The target is a phage tail assembly chaperone-like domain-containing protein.

Target sequence: MYYIFNKEGQLLSTCDFEPNIEDLQTRGEYSVKNDEKLDQFRLVGGKYGGIYESVETPEEVILKETNKILQQRNKILKDTDWIATRHFEENMSGKGTTYSDIQISEFLEYRQALRDITSLENFPYIVFPQQPKFME

Starting nanobody, numbered sequentially along the chain: EVQLVESGGGLVQPGGSLTLSCAASGSISSFLLMAWYRQAPGKKRELVAGIYVGGNIVYMDSVKGRFTISRDNAKNSVYLQMNSLRAEDTAVYYCAAFGKESIFDNYWGQGTLVTVSS

Computed backbone of the complex, before any changes:
């Protein structure tokens, strides 16, 4: 028997046949064949062969946190690229710039700090750099 | 392209010790995370130990106190010191490297077999 879980470890459904792996992956869902995953289903005491919820190991949690922090950092960098592009284009035009030299310095330091979070000793358990106020 | 080559696997008695090495063809400090995974027959590949570029180290619970991950950036190498080996430690051990921008930018070695048997 196959057990279908969502990414939060909640049991969604069961089926008697092997589910389509591609469909599950598209939805961020997991299947567990009963014979292969019994230990993970007994987290809450294992009182009998019942199936409870999928339990992430501490090792799985650390990579999940790593991915989460990287995605958040990458989104901020992507969403703020336009500020760098605008400043570069305005400088090339010679018609003055929207942001002052001080604001751009703060912006560049902010983006460099974002790139450098991966080198912090406690990564992935970090506090994000504070966004400059002018970017709000 | 980065290549990872594991070595140091073999047959060892329960309670014995073994050191695995992973040599990278490029700078290991360019990665976010260097890790050892293992896979026993019929089981999923599981994270054993990892070392982040910033120095944070993680271990699976069952190996804490027995295994030690370390690195030598000058030699572009990562090591796994395995002490007090048990039969359940029998597996193929893989070295892995994960990119600073995405964990989906990852590289794997071909593995080295560790057998713990009387």
């Amino acid at each position: 028997m196959y057990y279908i879980f969502n990414k939060e470890g909640q049991l969604l459904s069961t089926c008697d046949f092997e589910p389509n792996i591609e469909d599950l992956q598209t939805r961020g869902e997991y299947s567990v064949k009963n014979d292969e995953k019994l230990d993970q289903f007994r987290l809450v005491g294992g009182k009998y062969g019942g199936i409870y919820e999928s339990v992430e190991t501490p090792e799985e949690v650390i990579l999940k946190e790593t991915n989460k922090i990287l995605q958040q950092r990458n989104k901020i960098l992507k969403d703020t690229d336009w500020i760098a592009t605008r400043h570069f284009e305005e400088n090339m035009s010679g018609k003055g710039t929207t942001y002052s030299d001080i604001q751009i310095s703060e912006f560049l330091e902010y983006r460099q700090a974002l790139r450098d979070i991966t080198s912090l000793e406690n990564f992935p358990y970090i506090v994000f750099p504070q966004q400059p106020k002018f970017m709000e | 392209e980065v290549q990872l080559v594991e070595s140091g696997g073999g047959l060892v008695q329960p309670g014995g010790s073994l050191t695995l090495s992973c040599a990278a063809s490029g700078s290991i400090s360019s990665f976010l995370l260097m890790a050892w995974y293992r896979q026993a027959p019929g089981k999923k590949r599981e994270l054993v130990a990892g070392i982040y570029v910033g120095g944070n180290i993680v271990y699976m619970d069952s190996v804490k106190g027995r295994f030690t991950i370390s690195r030598d950036n000058a030699k572009n190498s990562v090591y796994l010191q395995m002490n007090s080996l048990r039969a359940e430690d029998t597996a193929v051990y893989y070295c892995a490297a994960f990119g600073k921008e995405s964990i989906f930018d990852n590289y794997w070695g071909q593995g080295t077999l560790v057998t713990v048997s009387s």

All structures and effects on binding described here are computed, not measured.

## Variant 1: N56S

The replacement N56S, in the binder's CDR2, is predicted to be damaging relative to the starting design, which serves as the reference. N56 forms a hydrogen bond to the backbone of target F123, in a loop. Serine is shorter and may not span that gap, although the variant has no reliable binding pose in which to check this. The reference keeps N56.

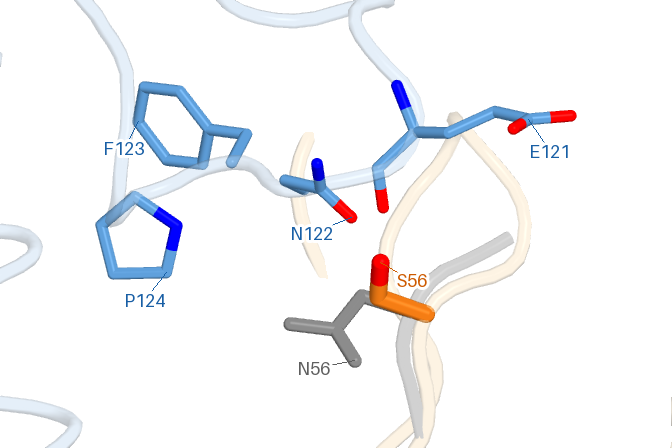
N56S overlaid on the reference pose near target E121, N122, F123 and P124, with the old side chain gray, the new one orange and target residues blue. Here and below, any dashes link polar atoms that lie close in one sampled model; a bond that most other predictions lack is treated as absent in the text.

## Variant 2: I103Q

With I103Q in CDR3, the binder underperforms severely in silico. I103 rests against N67 on a target helix, whereas the glutamine variant cannot be placed with confidence. Although its partner is polar, position 103 seems to need a hydrocarbon surface more than an amide. The replacement is dropped.

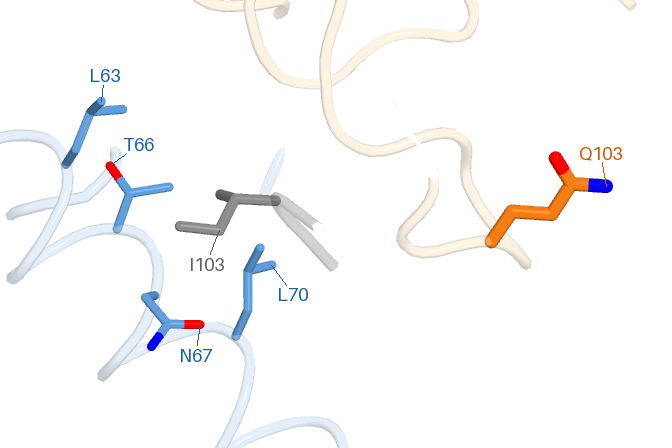
I103Q superimposed on the reference pose, beside target L63, T66, N67 and L70.

## Variant 3: V58F

V58F, in CDR2, is predicted to be strongly advantageous. Both valine and phenylalanine lie against target I62, so the gain comes without a new partner. The broad aromatic ring probably covers this hydrophobic helix residue more fully than the small valine can. This variant becomes the reference.

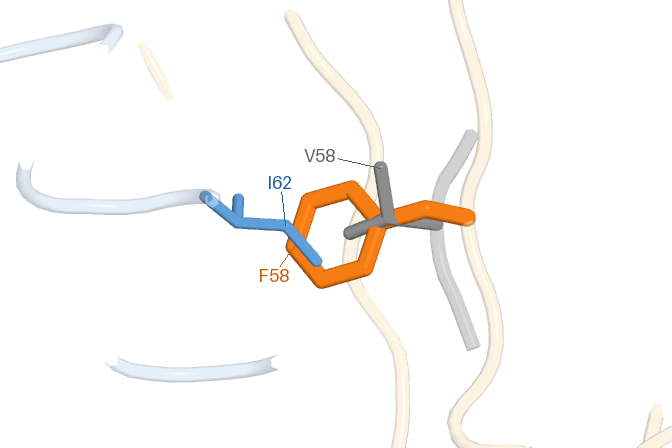
V58F next to target I62.

## Variant 4: L33W

The CDR1 replacement L33W underperforms the new reference by a wide margin in silico. L33 only grazes target L63, and with tryptophan no dependable pose emerges. A light contact need not mean there is room to fill, and the bulky indole may crowd the target or the binder's own loops. L33 stays.

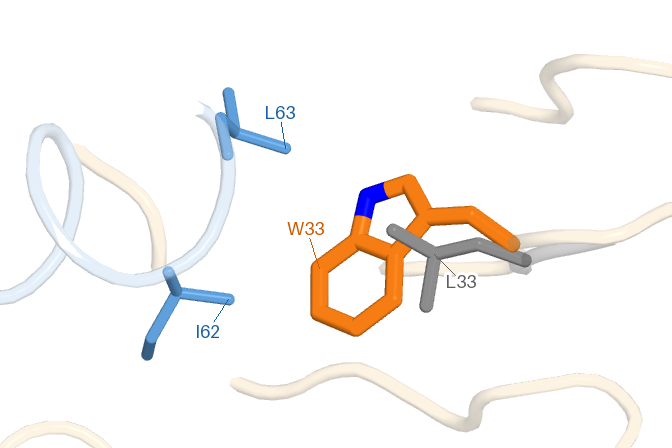
L33W laid over the reference pose, with target I62 and L63.

## Variant 5: Y52I

Y52I, in CDR2, is predicted to be highly damaging. Y52 does two jobs, forming a hydrogen bond to target T66 and nestling against target F123 and P124. Isoleucine has neither a hydroxyl nor a flat ring, which may be why the variant finds no convincing position on the target. The tyrosine is retained.

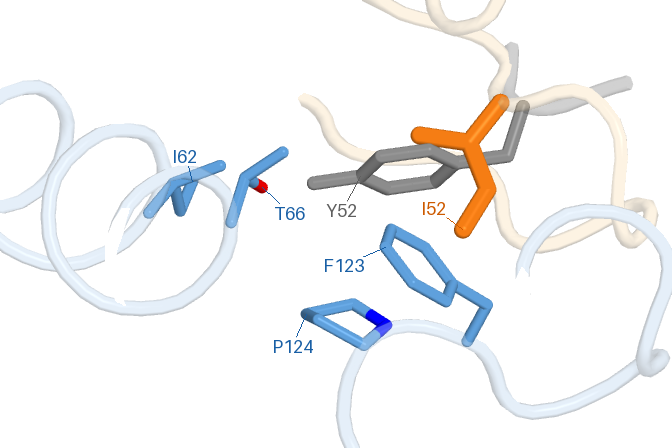
Y52I overlaid on the reference pose, among target I62, T66, F123 and P124.

## Variant 6: N56S alongside F58

Applied to the reference carrying F58, N56S again underperforms in silico. This time the contacts can be compared: the hydrogen bond from N56 to the backbone of target F123 disappears, and S56 merely brushes target E121 and F123. This supports the inference that serine is too short to engage the loop, and it is not adopted.

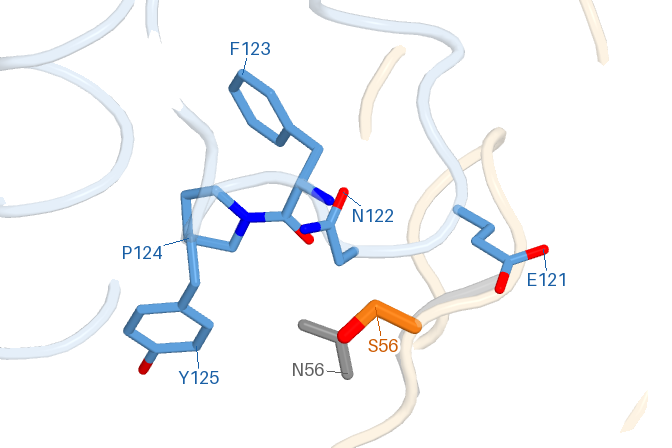
N56S beside target residues E121 through Y125.

## Variant 7: I103L

The variant with I103L in CDR3 outperforms the reference in silico. Leucine touches target T66 and N67, just as isoleucine does in the reference. New contacts appear elsewhere, with binder L47 meeting target L63, binder Y52 meeting target I62, and binder F58 meeting target E59. Moving the side chain's branch point outward may let the whole binder settle more snugly against the helix. L103 joins F58 in the reference.

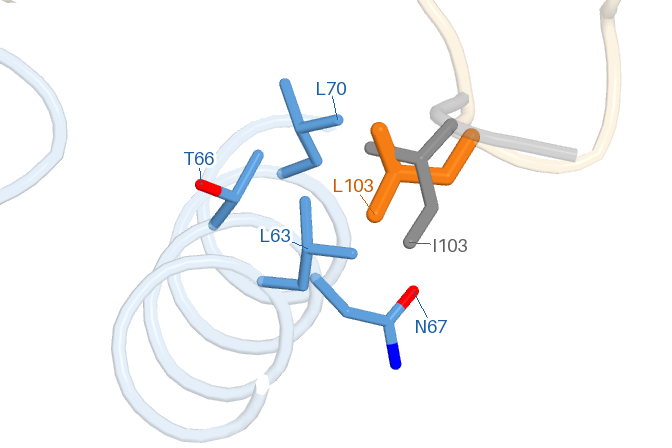
I103L with target L63, T66, N67 and L70.

## Variant 8: F104E

F104E, at the next position in CDR3, is predicted to be advantageous. Neither residue keeps a consistent contact with the target, so the contacts do not explain the result. Glutamate might suit a solvent-facing position or alter the loop's shape, but this is conjecture. The reference now carries F58, L103 and E104.

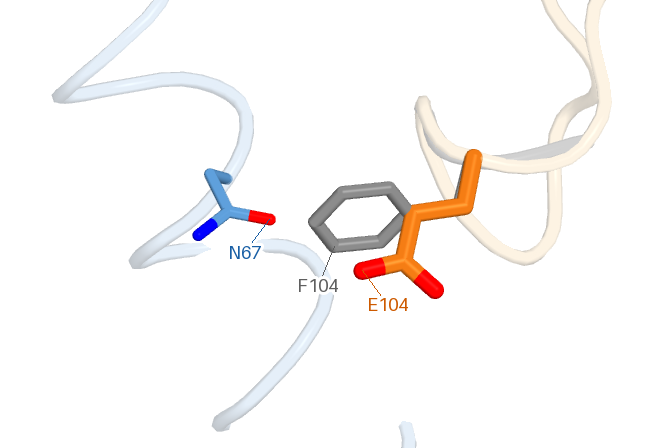
F104E shown with target N67.

## Variant 9: G54N

In CDR2, G54N is predicted to be severely damaging. G54 skims target T118, S119, L120 and E121. Asparagine forms hydrogen bonds to the backbone of target L120 and E121, and binder N56 also gains a bond to the E121 backbone, but binder D61 loses contact with target P58. A side chain here may tilt the binder or strain a turn that suits glycine, at a cost the added bonds do not repay. G54 is kept.

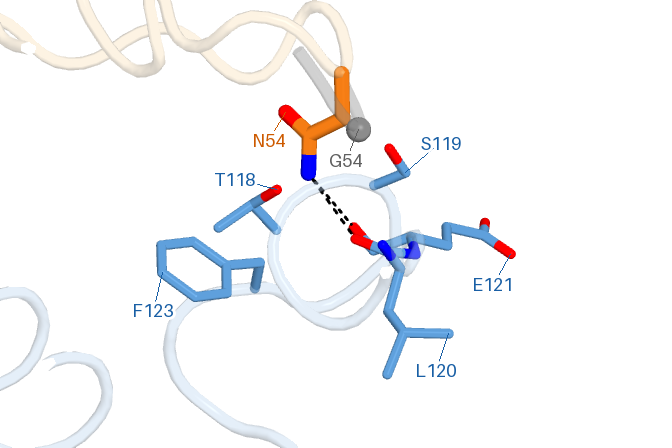
G54N near target T118, S119, L120, E121 and F123.

## Variant 10: E101N

The CDR3 replacement E101N is predicted to be tolerated, with no clear gain or loss. Both residues form a backbone hydrogen bond with target N74. A bond made through the main chain can survive a change of side chain, which plausibly explains why the charge matters little. The reference is unchanged.

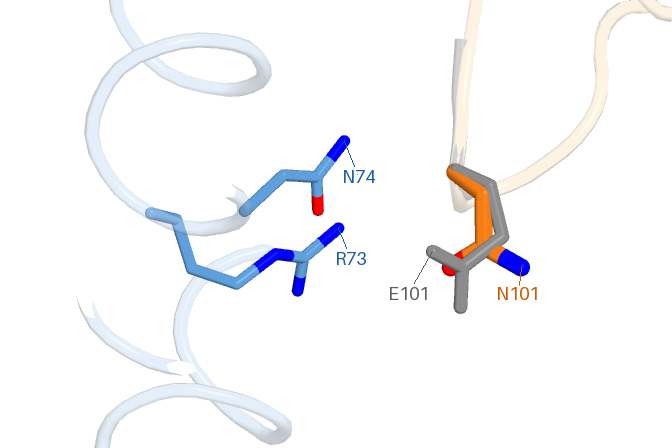
E101N alongside target R73 and N74.

## Variant 11: N56L

With N56L in CDR2, the binder performs about as well as the reference in silico. The hydrogen bond to the backbone of target F123 is lost, but leucine leans against target Y125 instead. Nonpolar contact appears to compensate for the polar one, an exchange that the smaller serine does not achieve. With no net benefit, N56 remains.

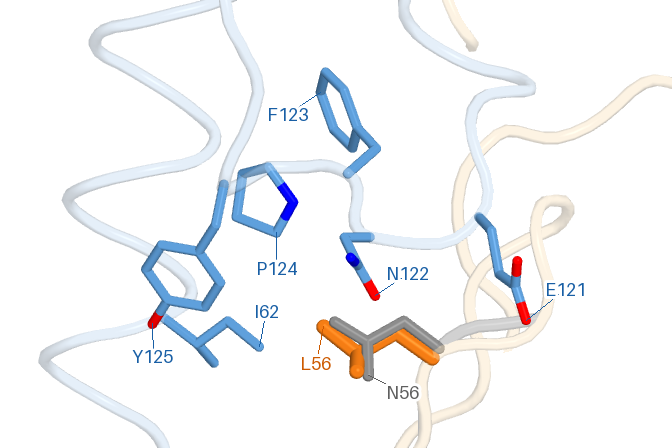
N56L with target I62 and residues E121 through Y125.

## Variant 12: G54Q

G54Q, in CDR2, underperforms markedly in silico. Where glycine only brushes the target, glutamine presses against target S119 and bonds to the backbone of target L120 and F123. As with G54N, binder N56 gains a hydrogen bond to the backbone of target E121, while binder D61 parts from target P58. The repeated pattern suggests that filling this space disturbs the wider fit, and the reference keeps its glycine.

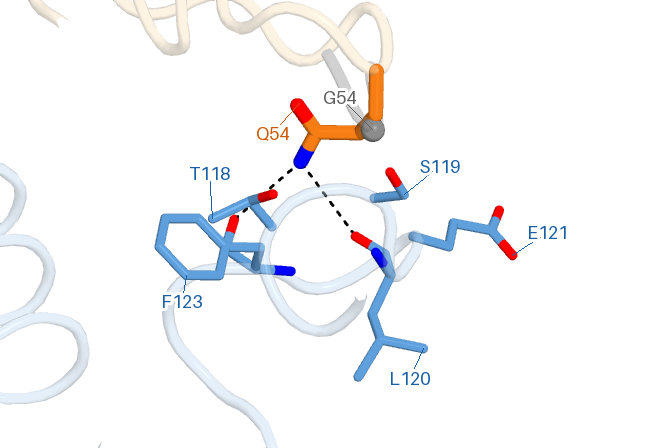
G54Q among target T118, S119, L120, E121 and F123.

## Variant 13: V53N

V53N, also in CDR2, is predicted to be tolerated, leaving the binder level with the reference. Valine makes glancing contact with target T118 and S119, whereas asparagine forms a hydrogen bond to S119. An amide must give up bonds to water to make such a contact, so the net gain may be negligible. V53 is retained.

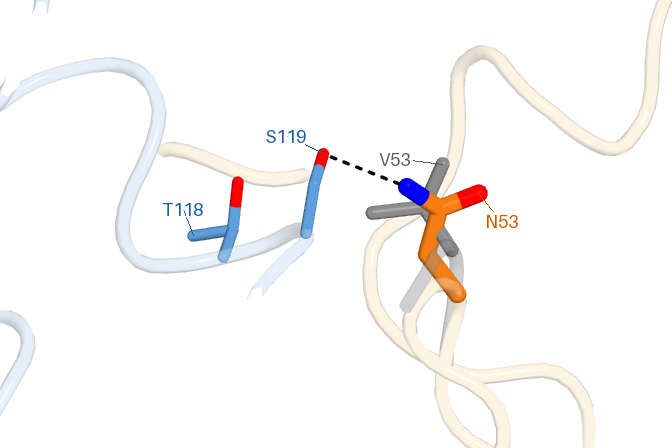
V53N beside target T118 and S119.

## Variant 14: L103F

The replacement L103F, in CDR3, is predicted to be very damaging. Leucine sits against target T66 and N67. Phenylalanine keeps T66 but leaves N67 for target L63 and L70, and the contact between binder D61 and target P58 is lost. The ring reaches hydrophobic partners, yet its bulk may displace the binder. Together with I103Q and I103L, this suggests that size, shape and polarity all matter here. L103 stays.

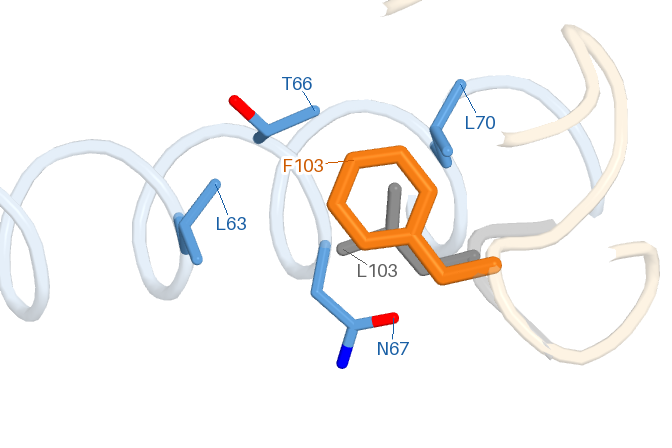
L103F against target L63, T66, N67 and L70.

## Variant 15: Y52V

Carrying Y52V in CDR2, the binder greatly underperforms in silico. In the reference, Y52 contacts target I62, F123 and P124 and forms a hydrogen bond to target T66, while the valine variant yields no trustworthy pose. Like isoleucine, valine presumably cannot bridge the target's helix and loop. The replacement is set aside.

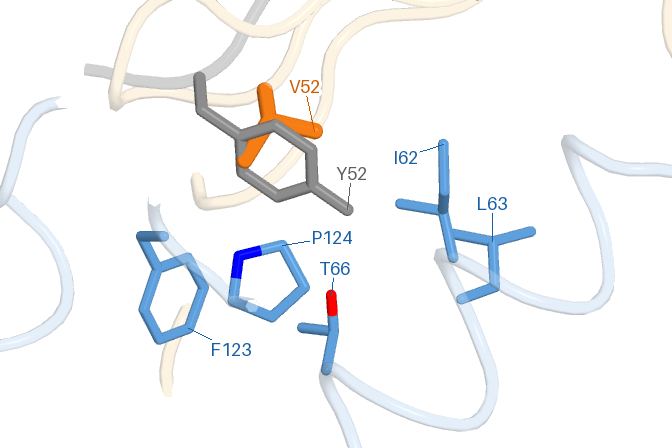
Y52V superimposed on the reference pose, with target I62, L63, T66, F123 and P124.

## Variant 16: L32F

L32F, in CDR1, is predicted to be damaging. Leucine fits against target L70, T118 and F123. Phenylalanine keeps these partners and adds target T66, while binder V53 gains firmer contact with target S119. The contacts alone do not account for the decline, though the ring may overfill a site that leucine already suits. L32 is kept.

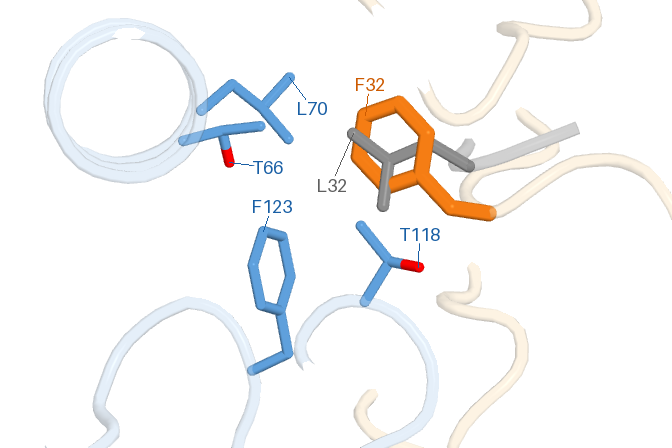
L32F among target T66, L70, T118 and F123.

## The resulting design

The best design overall is variant 8, which combines V58F, I103L and F104E. It far outperforms the starting nanobody in silico, and its interface is predicted with confidence.

Final sequence: EVQLVESGGGLVQPGGSLTLSCAASGSISSFLLMAWYRQAPGKKRELVAGIYVGGNIFYMDSVKGRFTISRDNAKNSVYLQMNSLRAEDTAVYYCAAFGKESLEDNYWGQGTLVTVSS

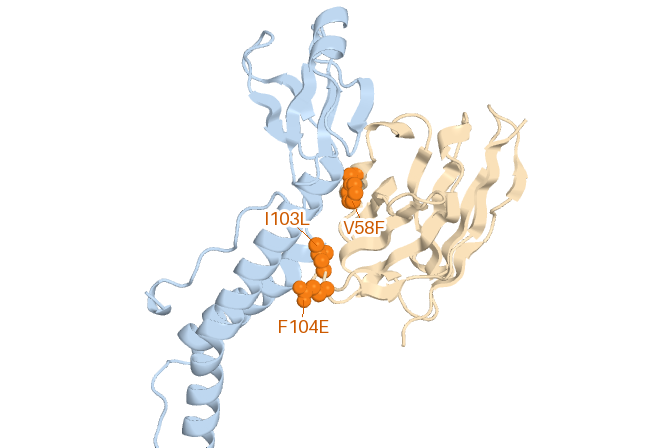
The whole final complex, with the target pale blue, the binder pale orange and the side chains that differ from the start as orange spheres.

The predictions favor a binder that covers the target's helical face from P58 to N74 while also holding the loop around F123. Aromatic residues suit binder positions 52 and 58: tyrosine at 52 links target I62 and T66 to F123 and P124, and phenylalanine at 58 covers target E59 and I62. Leucine is the preferred residue among those tried at binder 103, against target T66 and N67, and at binder 32, against target L70, T118 and F123. Binder position 56 appears to need enough length to reach the loop, which either asparagine or leucine supplies.

Around this core, binder K100 and E101 make backbone hydrogen bonds to target R73 and N74. In the binder's framework, K44 forms a salt bridge with target D39, L47 meets target E59 and L63, and D61 touches target P58, although no variant replaces these framework residues. Binder positions 53 and 101 accept asparagine, and glutamate is favored over phenylalanine at 104 for reasons that remain unclear.

The predictions disfavor trading the binder's Y52 for a branched aliphatic residue, shortening N56 to serine, placing glutamine at 103, or introducing large rings at 32, 33 or 103. They also favor leaving glycine at 54, where both amide side chains add hydrogen bonds and still give a much poorer modelled binder.